# A nanobody against an excisionase-family DNA-binding protein

The target was a DNA binding domain-containing protein of the excisionase family, from Brevibacterium.

Target sequence: MSDSPMRPRAYSTTDAAKYLGISRHTLEAWRVQGRGPAYRRLGTGHAARAMYLVEDLDSWIDSLETVGGGR

Starting nanobody, numbered sequentially along the chain: QVQLQESGGGLVQPGGSLRLSCAASGRTISDDGMSWFRQAPGKEREFVAVAQAGGGSTFYADSVQGRFTVSRDDAKNTVYLQMNSLKPEDTAVYYCAIIDIDDSGRVKIYWGQGTQVTVSA

In silico complex, binder last:
């Protein structure tokens, strides 16, 4: 599998939180509240895990209210 | 009012090094994750690196892993990006950013002004 051009295209909740620079607890709370980046569920029933696509993380960042002089 | 100001950009030859700084004012960053993004001409902005709060972990885009190091000095309210082994494809405006949740639960992103990095033969 190292021959695949495989950056992680999907992150666990823990790694997605790192990507965003927020706590894992915050990101989990956002899922409950219906906020934050789009995510996918892998698995069935109550064992389903949330996974975040890099594309969805980036799109969500671009949708945020910007404060300051950046883009 | 929160302001982020990047500095340390410039023109460098391939294989060279630069150290970027992002100084924050109006906010103590010790509890914030501090992120670096970049945007090259004609491209979408992309994530580069993050230094998590409280001496937490760092995380890097694959394209810079092993070449860039993010660090923070909370006493100076500043985050750094050490860029080594620079390549022409690293040419971009580099921005620092903080994603923040205010007391009302509203999510905002604070951006710096940007600093230009040009890597040219």
């Amino acid at each position: 599998m190292s021959d695949s051009p495989m950056r992680p295209r999907a992150y666990s909740t823990t790694d997605a939180a790192k990507y965003l620079g927020i706590s894992r607890h915050t990101l989990e709370a956002w899922r409950v509240q219906g906020r934050g980046p789009a995510y996918r569920r892998l698995g069935t029933g109550h064992a389903a895990r949330a996974m975040y696509l890099v594309e969805d993380l980036d799109s969500w960042i671009d949708s945020l209210e910007t404060v300051g002089g950046g883009r | 009012q929160v302001q982020l100001q990047e500095s340390g950009g410039g023109l460098v030859q391939p294989g060279g090094s630069l150290r970027l700084s992002c100084a924050a004012s109006g906010r103590t960053i010790s509890d914030d994750g501090m992120s670096w993004f970049r945007q090259a001409p004609g491209k979408e902005r992309e994530f580069v690196a993050v230094a998590q709060a409280g001496g937490g972990s760092t995380f890097y885009a694959d394209s810079v892993q092993g070449r860039f190091t993010v660090s923070r000095d909370d006493a100076k309210n500043t985050v750094y990006l050490q860029m080594n082994s620079l390549k022409p494809e690293d040419t971009a405006v580099y921005y620092c950013a903080i994603i923040d949740i205010d007391d009302s639960g509203r999510v905002k992103i604070y951006w710096g002004q940007g600093t230009q990095v040009t890597v040219s033969a």

Every structure here was predicted, and every effect rests on a computed assessment of the interface, not a measurement.

## CDR2 and its neighbouring loops

The first step, V50→Q/F59→Y in the binder's CDR2, was predicted to impair binding. Both mutations added polarity, but neither the starting design nor the variant could be placed reliably on the target, so no contact explained the loss.

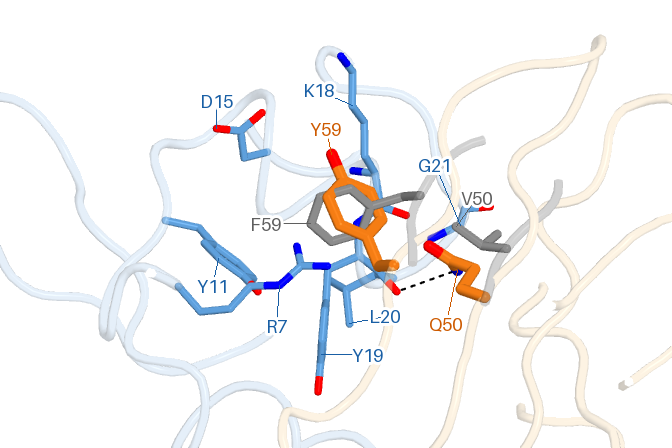
Binder mutations V50→Q/F59→Y near target Y11, D15, K18 and Y19, with old side chains gray, new ones orange and target residues blue. The close-ups each come from a single predicted structure, whose polar contacts are dashed; only those that persist from model to model count as bonds in the text.

With V50→D/S57→E, predicted affinity fell. The two added acids left the binding mode unresolved, and the starting design remained the baseline.

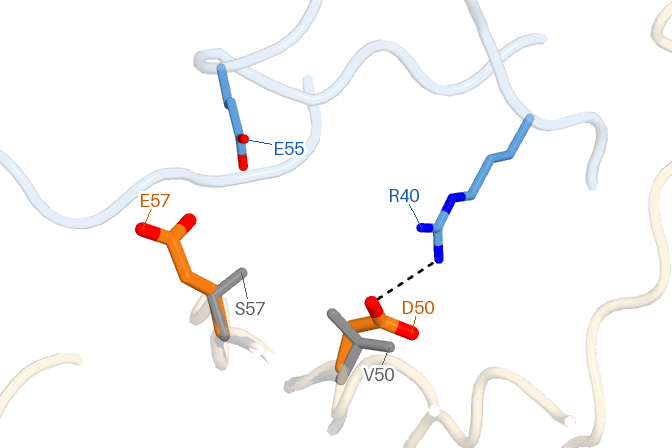
V50→D/S57→E near target R40 and E55, with the old binder laid onto the new pose.

G33→Y/I101→Y made the nanobody less likely to bind, by the model. It put large aromatic rings into CDR1 and CDR3, again without a dependable complex to interpret.

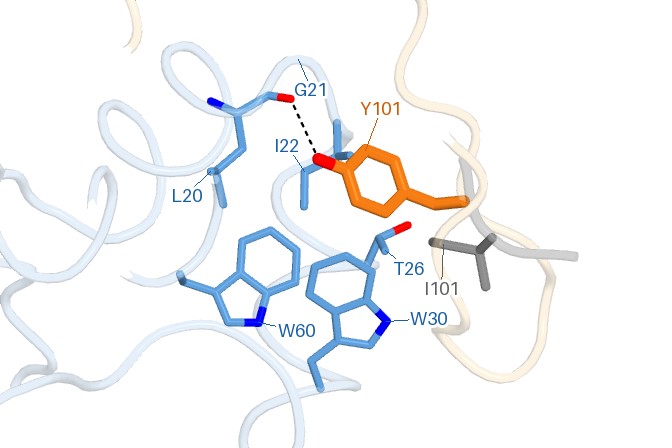
I101→Y with target I22, T26, W30 and W60.

With D32→N/Q52→L, predicted affinity rose sharply, and the variant became the baseline. A well-defined complex appeared, in which binder L52 lay against target K18 and G21, while N32 in CDR1 made no lasting contact. Leucine plausibly suited the aliphatic stem of a lysine and the exposed backbone of a glycine better than glutamine did, though removing the charge at position 32 may also have helped.

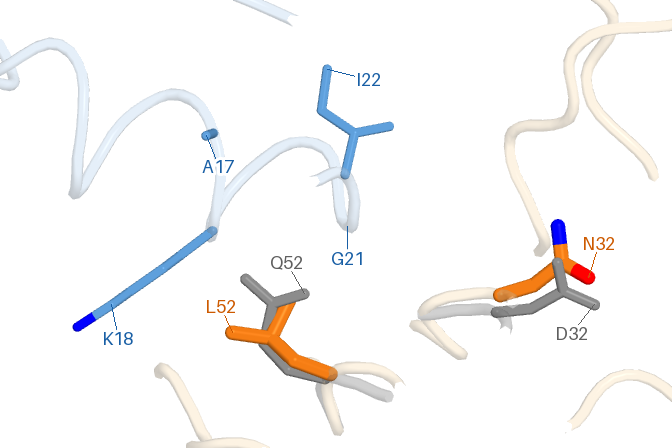
D32→N/Q52→L with target A17, K18, G21 and I22.

## CDR3 and the surface around target G21

V107→T/K108→Y in CDR3 left predicted affinity about the same and was not kept. Binder V107 had touched target W30, W60 and L64, and the similarly shaped threonine retained the latter two. Tyrosine rested against target E65 as lysine had, so most of the packing survived.

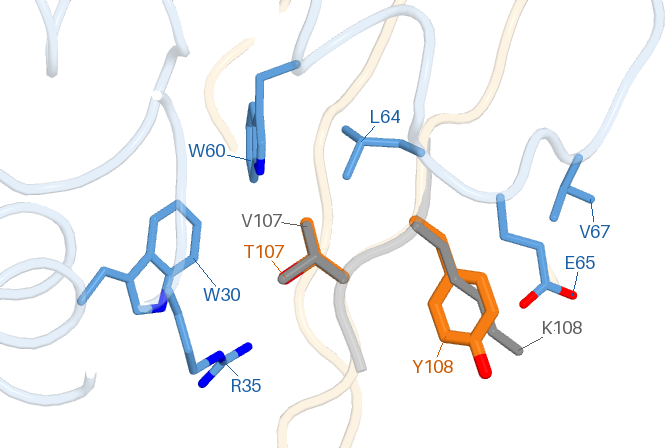
V107→T/K108→Y with target W30, W60, L64 and E65.

L52→V/R106→Q was predicted to impair binding severely. In the baseline, binder L52 met target K18 and G21, whereas R106 only grazed target R35. The variant had no reliable placement. Valine's shorter reach was a plausible cause, although the lost charge in CDR3 could not be excluded.

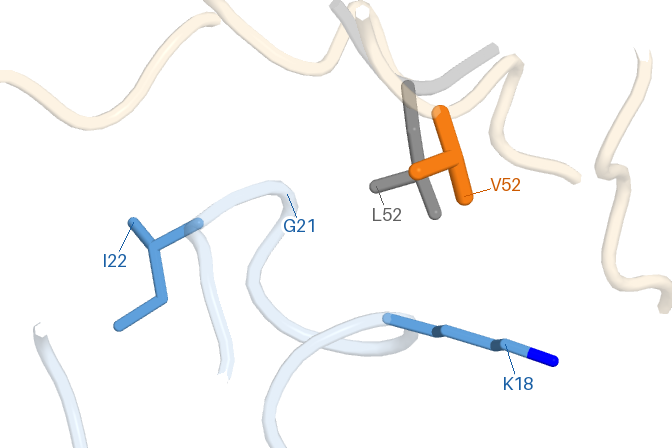
L52→V beside target K18, G21 and I22.

After G33→T/I101→H, the nanobody was far less likely to bind, by the model, and its position became uncertain. Binder G33 had formed a backbone hydrogen bond with target G21, and I101 had leaned on target W30. A side chain at 33 may have crowded that close approach, while the more polar histidine may have been a poorer partner for the indole ring.

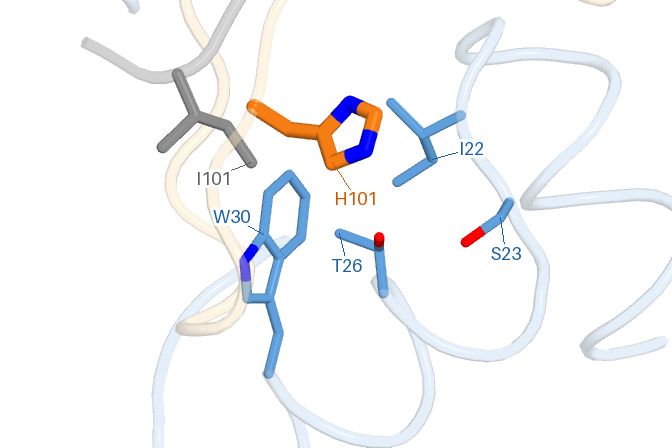
I101→H laid onto the earlier design's pose, near target I22, T26 and W30.

S57→N/I99→V made little difference to predicted binding, and the baseline stood. Binder position 57 held no stable contact with either side chain. In CDR3, I99 had touched target L20 and L64, whereas valine met target I22, apparently trading one hydrophobic fit for another.

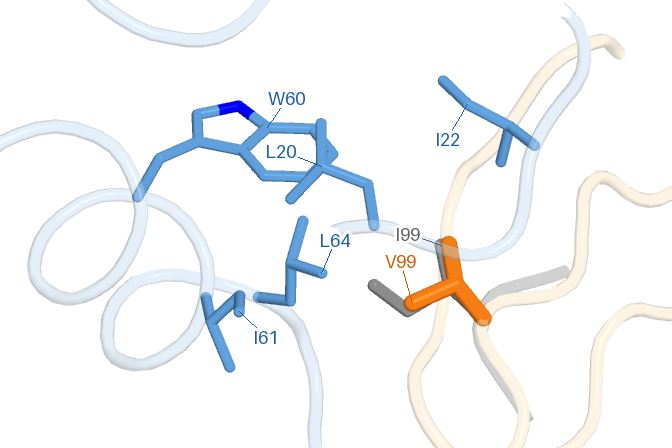
I99→V among target L20, I22 and L64.

## Target Y19, W30 and the L64–V67 segment

Predicted affinity fell with F59→W/R106→K. Binder F59 had nestled against target Y11, D15, K18 and Y19, but the larger tryptophan kept only the two tyrosines. Binder K106 gained a salt bridge with target E65, which seemingly did not offset the poorer fit of the ring.

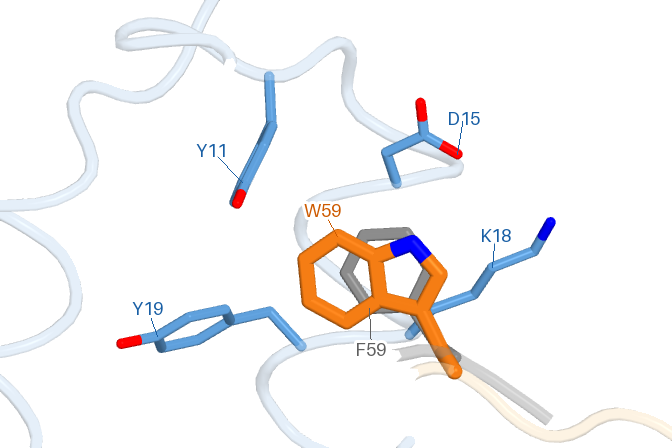
F59→W with target Y11, D15, K18 and Y19.

I101→L/V107→P was predicted to impair binding. Leucine only brushed target W30, where isoleucine had packed, while proline retained valine's contacts with target W30, W60 and L64. Either the looser fit at 101 or proline's constraint on the CDR3 backbone could have been responsible.

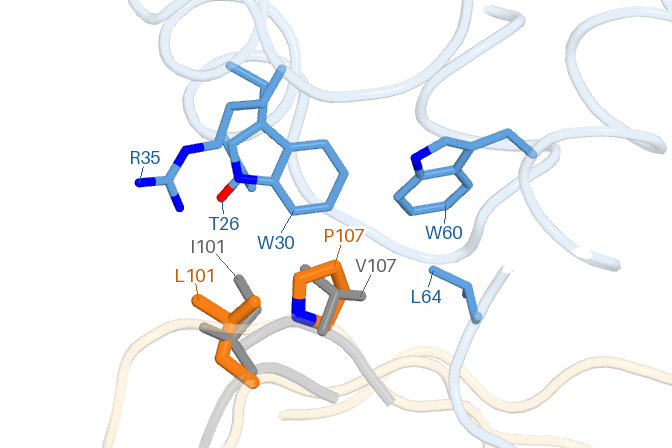
I101→L/V107→P near target W30, W60 and L64.

With F59→W/I109→T, predicted affinity fell steeply, and no trustworthy complex remained. Besides altering the ring beside target Y19, this step changed a residue that had packed against target L64 and T66 and paired its backbone with target E65 and V67. Tryptophan had accompanied a milder loss earlier, which suggested, without proving, that a polar group at 109 was costly.

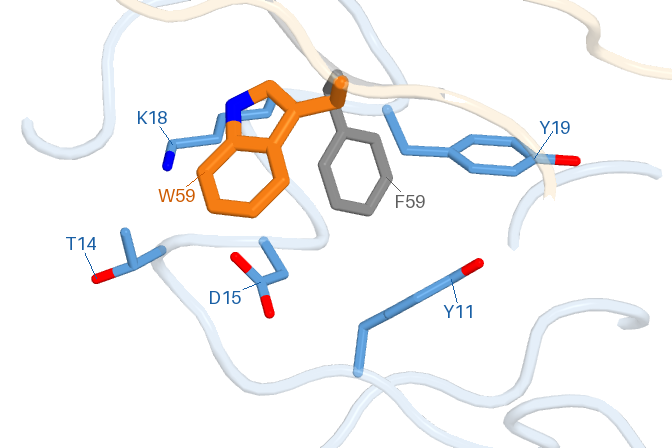
F59→W laid onto the earlier design's pose, near target Y11, D15, K18 and Y19.

K108→R/I109→V was predicted to improve binding, and both mutations entered the baseline. Arginine kept lysine's packing against target E65 and added a salt bridge to it. Valine preserved the packing and backbone hydrogen bonds of isoleucine, and binder I99 gained a contact with target I61. The charge pair, a closer fit around the smaller valine, or both may have contributed.

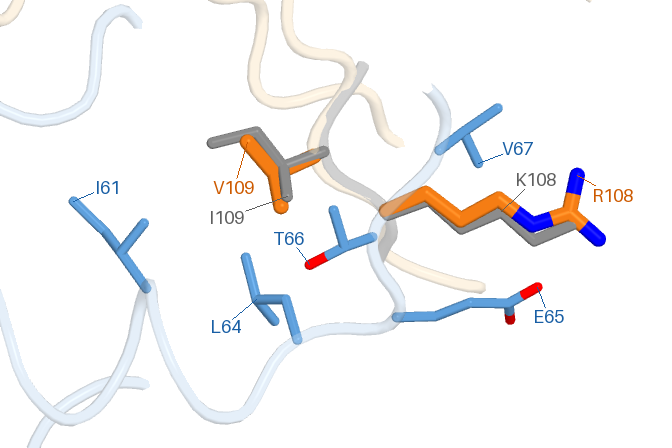
K108→R/I109→V with target I61, L64, E65, T66 and V67.

L52→A/V109→N made the nanobody much less likely to bind, by the model. Alanine still reached target K18 but lost G21, and asparagine kept target L64 but lost T66. The backbone bonds at 109 persisted, and binder G112 added one to target G69, so backbone pairing apparently could not replace side-chain packing.

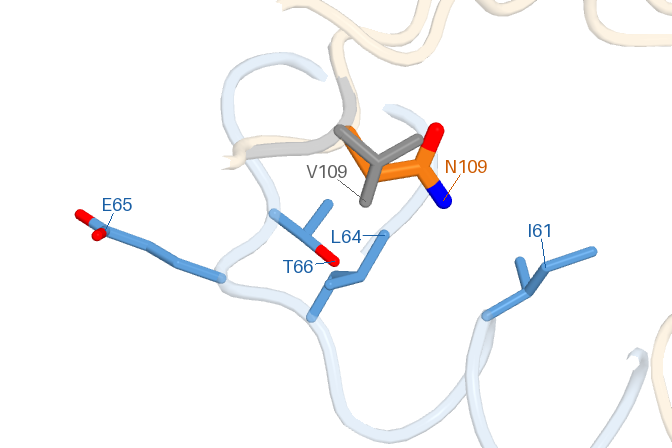
V109→N beside target I61, L64, E65 and T66.

G33→D/F59→Q brought a large fall in predicted affinity and left the binding mode undefined. Aspartate put bulk and charge where the binder backbone had bonded to target G21, and glutamine removed the ring that had met target Y11 and Y19. Either could have unsettled the complex.

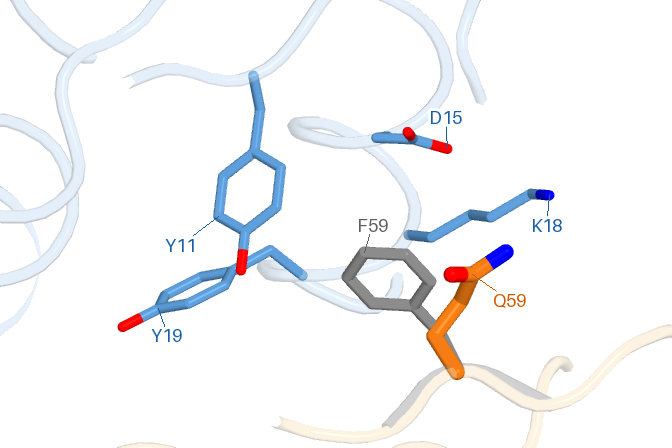
F59→Q laid onto the earlier design's pose, near target Y11, D15, K18 and Y19.

F59→V/I99→F was predicted to impair binding greatly, and the variant could not be docked with confidence. Valine was probably too small to span the patch from target Y11 to Y19. Phenylalanine, conversely, may have overfilled the space that binder I99 occupied among target L20, I61 and L64.

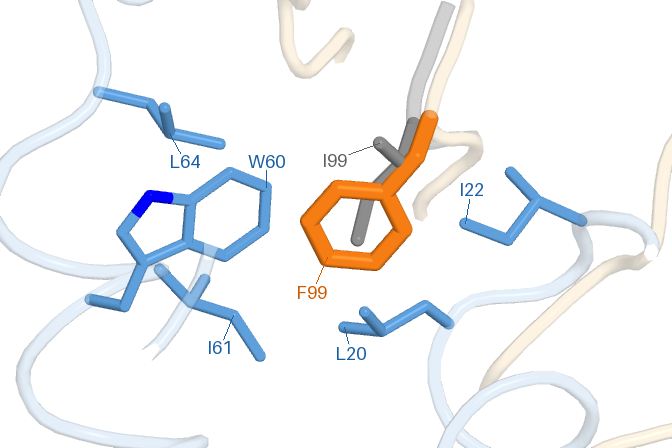
I99→F among target L20, I22, W60, I61 and L64.

## CDR1 and CDR3

With D31→G/D103→S, predicted affinity rose, and the variant became the baseline. Neither binder position, in CDR1 and CDR3 respectively, touched the target consistently before or after, so contacts did not explain the gain. Reduced negative charge or altered loop flexibility remained possibilities.

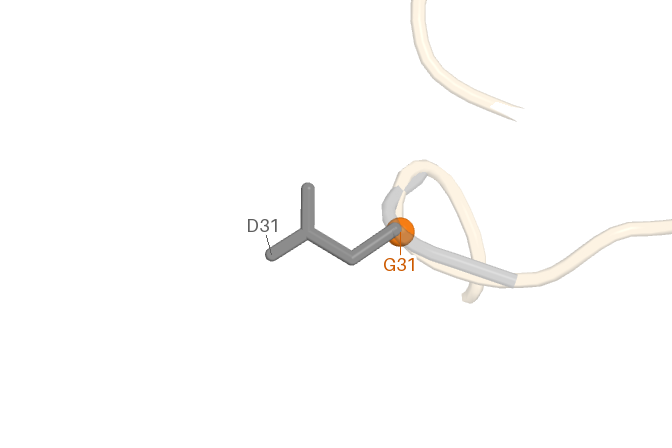
D31→G, with no target residue close enough to be drawn.

S35→K/V109→Q left the nanobody far less likely to bind, by the model. Binder S35 had skimmed target Y19, whereas lysine lay against target L20. Glutamine kept valine's contacts and added hydrogen bonds to target T66 and the backbone of I61, and binder W111 also gained packing against T66. However, binder F37 and I99 both lost target I61, suggesting that the longer polar side chains disturbed a hydrophobic cluster worth more than the new contacts.

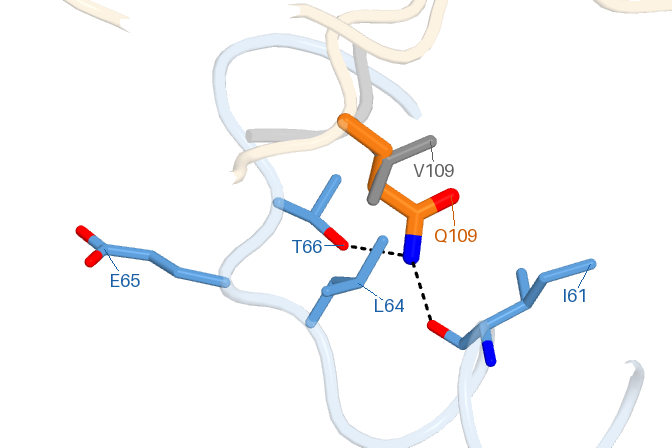
V109→Q with target I61, L64, E65 and T66.

## The whole interface

The best design carried D31→G/D32→N/Q52→L/D103→S/K108→R/I109→V. Its interface was confidently modelled, and its predicted affinity was far above that of the start.

Final sequence: QVQLQESGGGLVQPGGSLRLSCAASGRTISGNGMSWFRQAPGKEREFVAVALAGGGSTFYADSVQGRFTVSRDDAKNTVYLQMNSLKPEDTAVYYCAIIDIDSSGRVRVYWGQGTQVTVSA

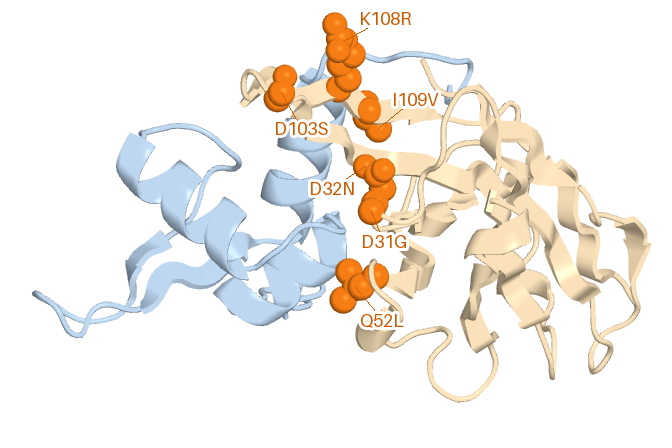
The final complex, with the target pale blue, the binder pale orange and side chains that differ from the start as orange spheres.

The predictions favored compact aliphatic side chains in CDR3 against the target's hydrophobic surface. Binder I99 met target L20, W60, I61 and L64, I101 met W30, and V107 met W30, W60 and L64. Valine at 99 and threonine at 107 were tolerated. Along target L64–V67, the preferred arrangement combined backbone pairing through binder V109 and W111 with a nonpolar side chain at 109, arginine at 108 for target E65, and Y110 against target V67.

Around target K18–G21, the predictions favored binder leucine at 52, phenylalanine at 59 and glycine at 33. The framework, whose contacts went untested, supplied F37 against target I61 and F47 against target Y19, with salt bridges from binder R45 to target D62 and from binder D62 to target R9.

Because mutations came in pairs, the cautions for single positions were inferences. Designs were predicted to bind less well when they added a side chain at 33, shortened L52, replaced F59 or I101, or placed lysine at 35, an aromatic ring at 99, proline at 107 or a polar residue at 109. Extra hydrogen bonds and salt bridges were not favored when they came at the expense of existing packing.